Biochemist: The target is an AsnC family transcriptional regulator from Micropruina.

Target sequence: MESTDRQILTLLAKDGRMSYTDIGRETGLSTSAAQQRVRRLEQRGLITGYRAEISAEALGLVLTAFIALKGSDPATDDQIPERLAHLNNIVSCYSVAGDASYILIVQVETPAELEALLAQIRIAAGVSTLTTLVLSVPYRDRVVL

Starting binder: GEEERRRRKTQELIYLLKVYISLQRIGGSEQTLAELRENARVFAARNGLDLDAVYARAEEEAQ

Structure prediction before any mutation:
């Protein structure tokens, strides 16, 4: 990856609303050249999207947890992500090494919703769960460039 | 420093315990309650916190 492309990615990772003019100023490109470079990064899939960062607190979302899953039947372990895909409160699903087969990140509004989600997970995927409540988030989703 | 870290860890434990207390009051499953109790036990031990004392504070705040 070219150094200019890395510089553009770094700028947009920090400020996704940075104008092409400002990107050009920081990178030594004209506005049109900066626009072309950004469009190429999008086309190539190095930039996969732009989204607002929305305060979970402003939305009343207060509970995040990691849920480690251990299947009761190794033969169906690979089916777990598909069986859980309909549960929208599961924001991430990771296949992991170690004792657990998967680790989920879930987000709900209330303890009652956490309980209900855990029950749904156990039933839909035939798994046992181990819950680790997230107490605070010093940082998240930082870009390594 | 260490006093600030202990204060922050105490607040994190209070948050955890308030979630546990809320779930207990609505009749949450014993499996989920046991998992959260274990979260609290390990966290308190790791950070040198008095779990019973912090629990009493969490109960007071959850009223």
């Amino acid at each position: 990856m070219e150094s200019t492309d890395r510089q553009i990615l770094t700028l947009l990772a920090k400020d996704g609303r940075m104008s092409y003019t400002d990107i050009g100023r920081e990178t030594g490109l004209s506005t049109s050249a900066a626009q072309q470079r950004v469009r190429r990064l999008e086309q190539r899939g190095l930039i996969t999207g732009y989204r607002a960062e929305i305060s979970a607190e402003a939305l009343g979302l207060v509970l995040t947890a990691f849920i480690a899953l251990k299947g009761s039947d190794p033969a169906t372990d690979d089916q777990i992500p598909e069986r859980l895909a309909h549960l929208n409160n599961i924001v991430s699903c990771y296949s992991v090494a170690g004792d657990a087969s998967y680790i989920l990140i879930v987000q709900v509004e209330t303890p009652a919703e956490l309980e209900a989600l855990l029950a749904q997970i156990r039933i839909a995927a035939g798994v046992s769960t181990l819950t680790t409540l997230v107490l605070s988030v010093p940082y998240r989703d930082r870009v390594v460039l | 420093g260490e006093e600030e870290r202990r204060r922050r860890k105490t607040q994190e434990l209070i948050y955890l315990l308030k979630v546990y207390i809320s779930l207990q009051r609505i009749g949450g499953s014993e499996q989920t309650l046991a998992e959260l109790r274990e979260n609290a036990r390990v966290f308190a031990a790791r950070n040198g916190l008095d779990l019973d004392a912090v629990y009493a504070r969490a109960e007071e705040e959850a009223q």

Structural biologist: All structures and binding outcomes here are computed predictions, with no experimental measurement behind them.

Biochemist: What does V19I do in the binder's first helix?

Structural biologist: Predicted binding is essentially unchanged. Isoleucine rests against the target's L63, P111 and L133 just as valine does, while binder Y15 loses contact with L133. This hydrophobic patch seems to tolerate the extra carbon without rewarding it. The starting design remains the incumbent.

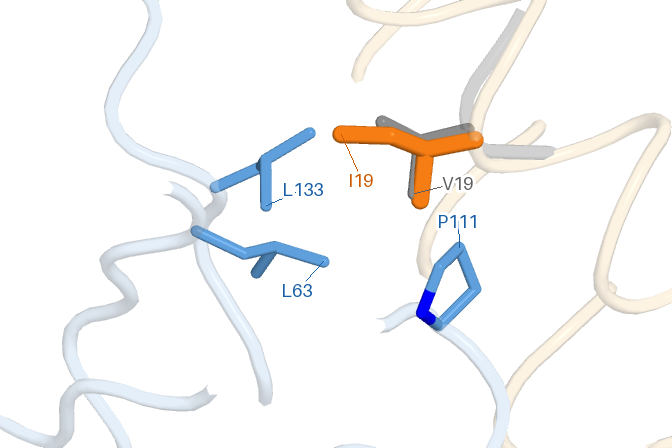
V19I beside target L63, P111 and L133, with the old side chain gray, the new one orange and target residues blue. Each close-up shows one of several predicted models, with close polar atoms joined by dashes; the description keeps to bonds found in a majority of the models.

Biochemist: How about L16M+L23R, in the same helix?

Structural biologist: Predicted affinity falls sharply, and the binder can no longer be placed reliably. In the incumbent, L16 lies against target L133 and L135, and L23 against P111. A charged arginine may suit that nonpolar contact poorly, but its effect cannot be separated from the methionine's.

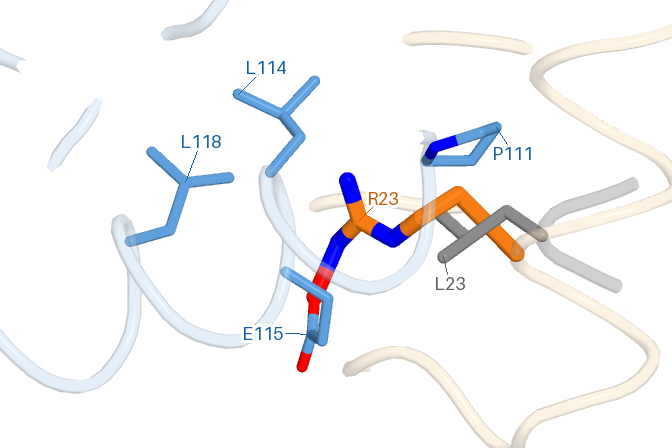
L23R with target P111, L114, E115 and L118.

Biochemist: What happens with E12M+S29K+N39V?

Structural biologist: The predicted effect is strongly negative, with no trustworthy model of the complex. Binder E12 normally hydrogen-bonds to target S136, loop residue S29 to E115, and N39 to the backbone of T131 and L133. Methionine and valine side chains cannot make such bonds, a plausible cost, though no single mutation can be blamed.

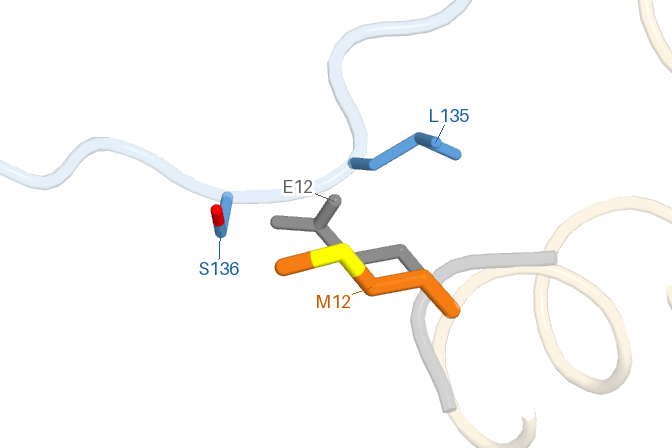
E12M near target L135 and S136.

Biochemist: And N39Q alone, in the second helix?

Structural biologist: Predicted binding is improved, so this candidate becomes the incumbent. Glutamine keeps the hydrogen bonds to the target backbone at T131 and L133. Elsewhere, binder S29 loses its backbone bond to E115, and binder E35 its bond to the T131 side chain. The longer amide may meet the target strand more comfortably, but the contacts alone do not explain the gain.

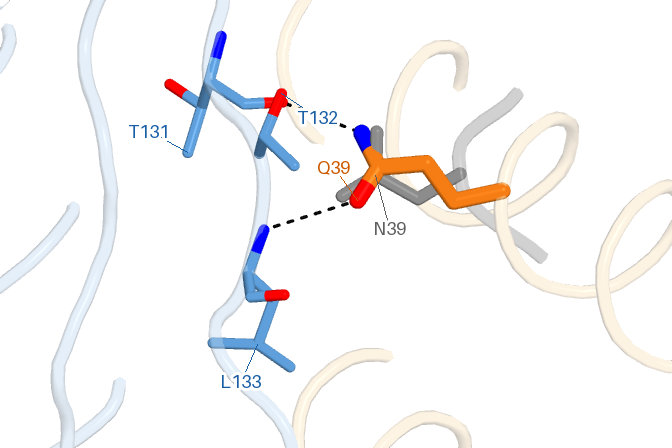
N39Q alongside target T131, T132 and L133.

Biochemist: What does Q39I give at that position?

Structural biologist: Predicted binding is greatly reduced, and the binder's position becomes uncertain. Isoleucine has no polar group to offer the backbone of target T131 and L133. Since this is the only mutation, it suggests that the exposed strand edge needs the hydrogen bonds an amide supplies.

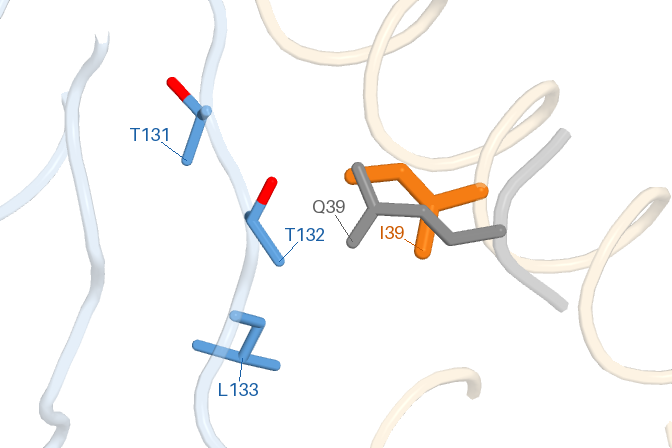
Q39I alongside target T131, T132 and L133.

Biochemist: How does T32N, also in the second helix, compare?

Structural biologist: It is about level by the score, so T32 stays. The incumbent's threonine hydrogen-bonds to target E115. Asparagine bonds to both E115 and R122, and binder S29 regains its backbone bond to E115. Either small polar residue appears adequate, and the added bonds bring no evident advantage.

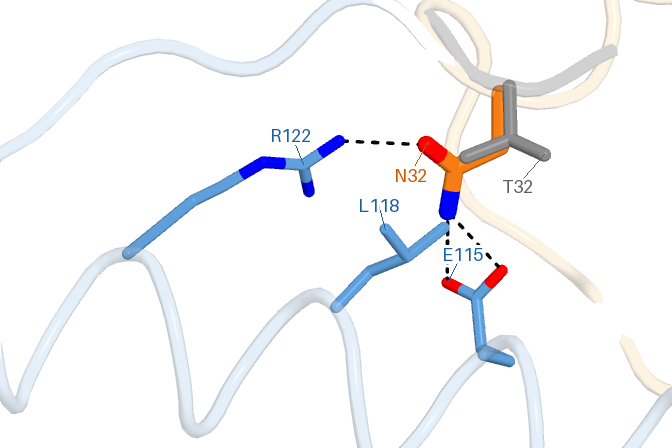
T32N near target E115, L118 and R122.

Biochemist: What about E12V+Q31M+Q39R?

Structural biologist: Predicted affinity falls steeply, with no dependable binding arrangement. Valine and methionine remove the groups through which binder E12 bonds to target S136 and binder Q31 to the backbone of T129. Arginine can donate hydrogen bonds but, unlike Q39, cannot accept them through its side chain. Any of these could contribute.

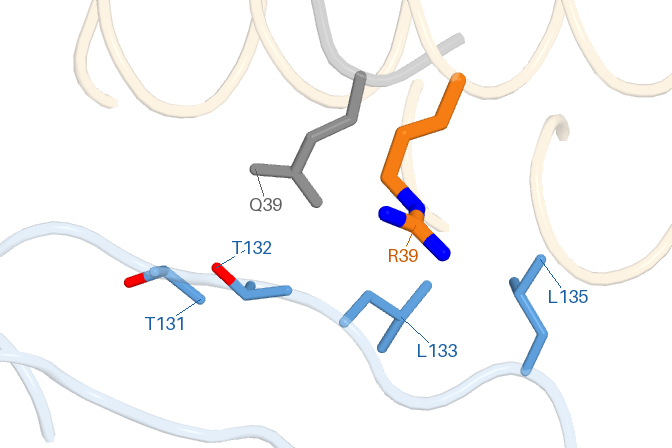
Q39R with target T131, T132, L133 and L135.

Biochemist: How does G28M+T32H fare, in and just after the binder's loop?

Structural biologist: It is inferior by the score. Methionine leans on target E115, which glycine only grazes, and histidine bonds to R122 in place of E115. Binder I26 and L36 gain contacts, but S29 loses its bond to E115, and Y15 and L16 lose touch with target L133. The larger side chains may shift the binder at the expense of those contacts.

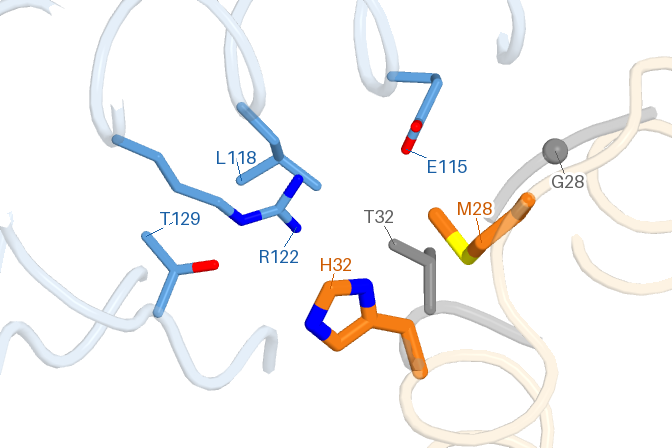
T32H and G28M with target E115, L118, R122 and T129.

Biochemist: What comes of L23F+Q31L+Q39H?

Structural biologist: The predicted effect is heavily negative. Phenylalanine contacts target E115 instead of P111, leucine gives up the bond to the T129 backbone, and histidine rests on T132 without bonding to T131 or L133. Binder S29 and T32 also lose their bonds to E115. The combined loss of polar anchors is a likely cause.

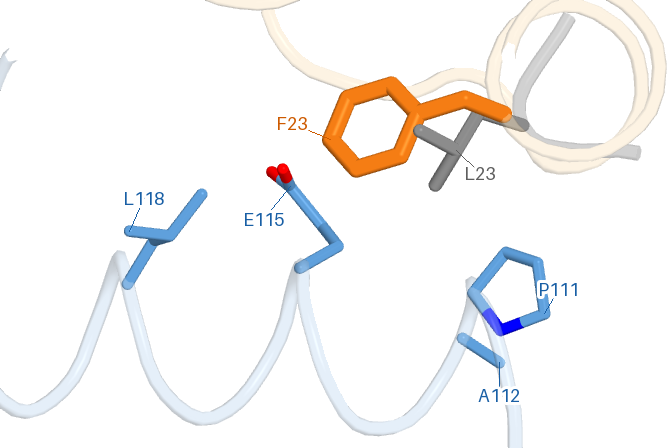
L23F among target P111, A112, E115 and L118.

Biochemist: And S22E+S29T+F43H?

Structural biologist: Predicted affinity rises, and all three mutations join Q39 in the new incumbent. Binder E22 keeps the contact with target P111, and H43 the one with L135. T29 retains serine's bond to E115, adds a backbone bond and nestles against that residue, as binder L23 and T32 now do too. A snugger fit around E115 may be the reason, though the credit belongs to the set.

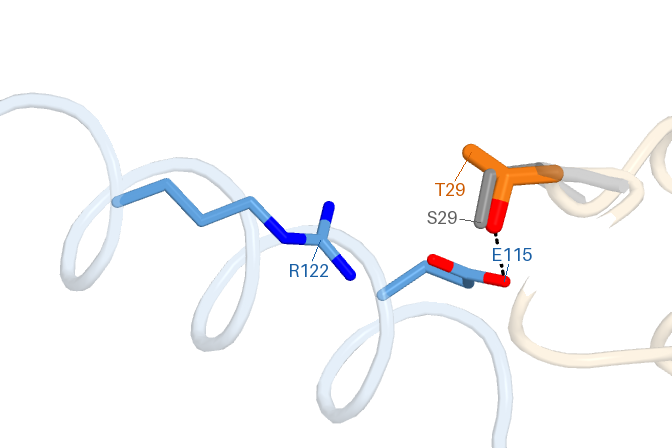
S29T near target E115 and R122.

Biochemist: What is the result of E12D+L36Y?

Structural biologist: Predicted binding is reduced. The shorter aspartate still touches target L135 but no longer bonds to S136. Tyrosine lies against T131 and L133, where leucine only brushes L133. Meanwhile, binder Y15 loses its contact with L133, L23 with P111, and T29 its close packing with E115. The ring's new contacts apparently fail to offset these losses.

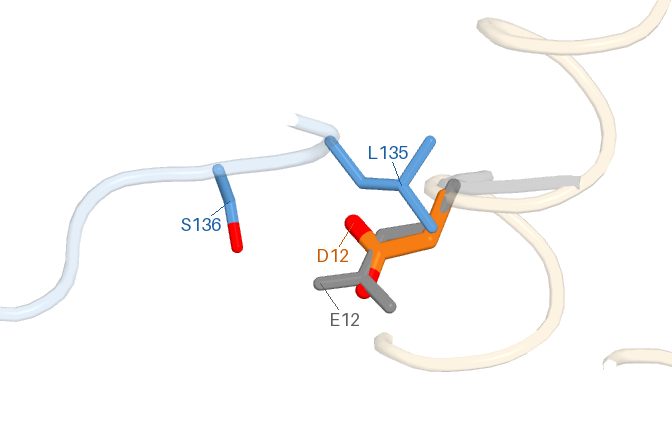
E12D near target L135 and S136.

Biochemist: How about E12M+T29Y?

Structural biologist: This candidate is far inferior by the score. Methionine keeps the contact with target L135 but cannot bond to S136. Tyrosine lies against R122, holding E115 only through its backbone. Binder L23 and T32 lose their packing with E115, and H43 with L135. Both ends of the interface seem to loosen.

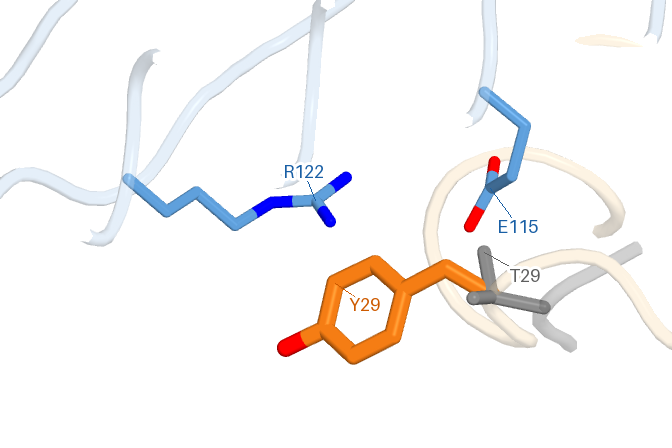
T29Y near target E115 and R122.

Biochemist: What does L23H+E35K+L36F do?

Structural biologist: Predicted binding is drastically reduced, and the modelled placement is too uncertain to read contacts from. In the incumbent, L23 sits against target P111 and E115, E35 touches L130 and bonds to the T131 backbone, and L36 skims L133. Added polarity at 23, reversed charge at 35 or bulk at 36 could each be responsible.

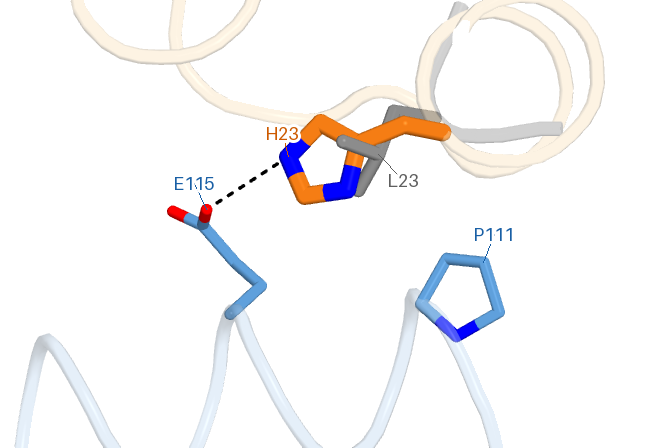
L23H beside target P111 and E115.

Biochemist: And E12Q+E35F?

Structural biologist: The predicted effect is severely negative, with no credible bound arrangement. Phenylalanine cannot reproduce binder E35's hydrogen bond to the target's T131 backbone. Glutamine could in principle still bond to S136, but lacks E12's charge. Which change matters more is unresolved.

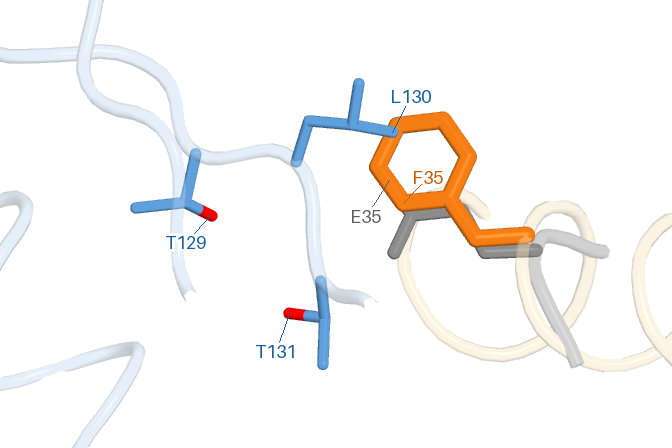
E35F with target T129, L130 and T131.

Biochemist: What about Y15W+L16G, in the first helix?

Structural biologist: This candidate is superior by the score and becomes the incumbent. Tyrosine bonds to the backbone of target V62 and touches L133 and L135. Tryptophan instead spreads over V62, L63 and L135 and bonds to the V134 backbone, while binder E12 settles against S136. Glycine gives up most of leucine's contact with L133 and L135. The broad indole may compensate, perhaps helped by the freed space, but neither mutation is assessed alone.

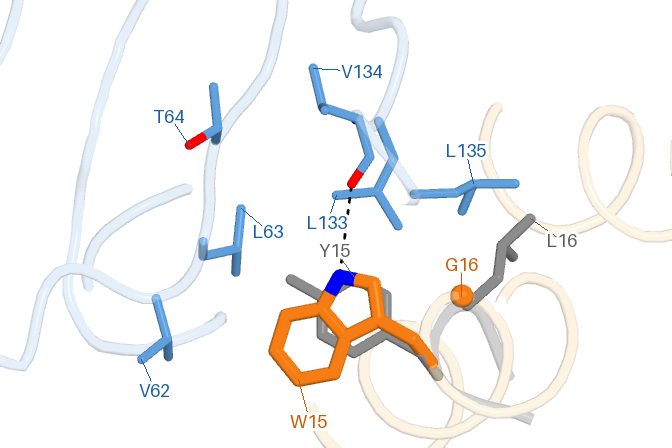
Y15W and L16G with target V62, L63, T64, L133, V134 and L135.

Biochemist: How does E22A+G28D+Q31R fare?

Structural biologist: Predicted affinity falls a long way. Alanine still touches target P111, but aspartate brings a negative charge close to E115, and arginine loses the bond to the T129 backbone. Binder T32 gains a bond to R122, while W15 loses its bond to V134, L23 its contact with E115, and T29 its backbone bond there. Charge repulsion and lost anchors may both contribute.

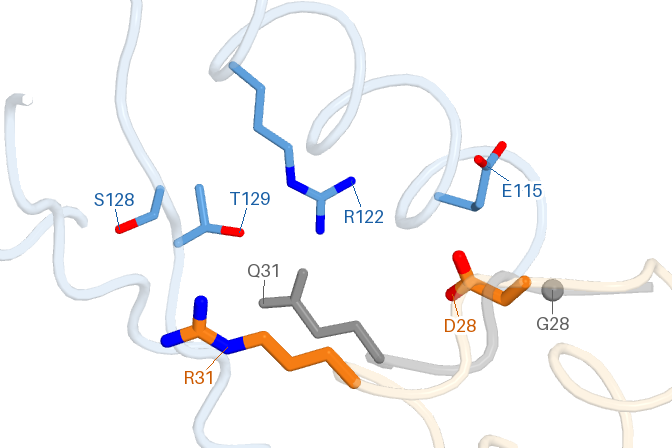
Q31R and G28D with target E115, R122, S128 and T129.

Biochemist: What happens with I26E+G28Y?

Structural biologist: Predicted binding is much reduced. Isoleucine covers target A112, whereas glutamate finds no stable partner. Tyrosine presses against E115, while binder L23 and T32 lose their packing there and T29 its backbone bond. Losing a hydrophobic contact while crowding the loop could account for it.

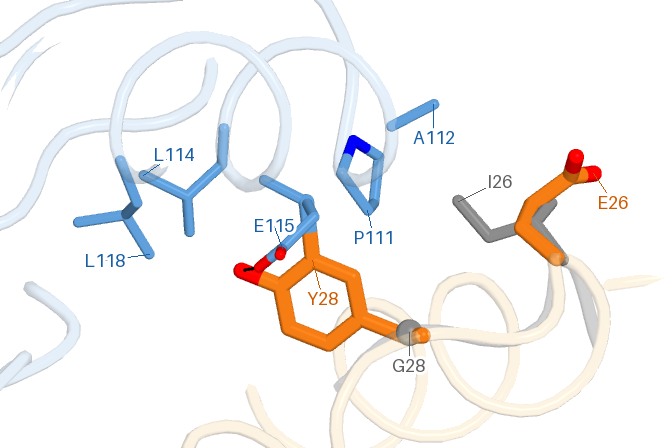
G28Y and I26E with target P111, A112, L114, E115 and L118.

Biochemist: Which design comes out best overall?

Structural biologist: The one carrying Y15W+L16G+S22E+S29T+N39Q+F43H. It is far superior to the start by the score, and its interface is predicted with confidence.

Final binder: GEEERRRRKTQELIWGLKVYIELQRIGGTEQTLAELREQARVHAARNGLDLDAVYARAEEEAQ

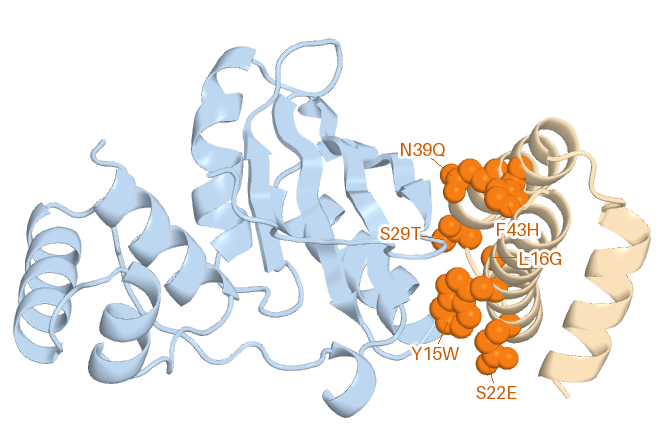
The final complex, with the target pale blue, the binder pale orange and side chains that differ from the start as orange spheres.

Biochemist: What does this target want from a binder?

Structural biologist: The predictions favor hydrophobic coverage from the first helix. Binder W15 covers target V62, L63 and L135, with G16 beside it. Valine or isoleucine at 19 meets L63, P111 and L133, while L23 and I26 cover P111 and A112. Toward the edges, binder E22 touches P111, H43 touches L135, and E12 bonds to S136.

From the second helix, they favor polar side chains that bond to the target's strand backbone: Q31 to T129, E35 to T131, and Q39 to T131 and L133. Position 39 has the clearest evidence, since glutamine surpasses asparagine and isoleucine is far inferior by the score. Around target E115, they favor small polar residues at binder positions 29 and 32, such as the final design's threonines, with glycine kept at 28.

They disfavor nonpolar replacements for the hydrogen-bonding residues, bulk or negative charge in the loop beside E115, and polar or charged residues at 23 and 26. Apart from position 39, these cautions rest on combined mutations, so they are less certain for any one residue.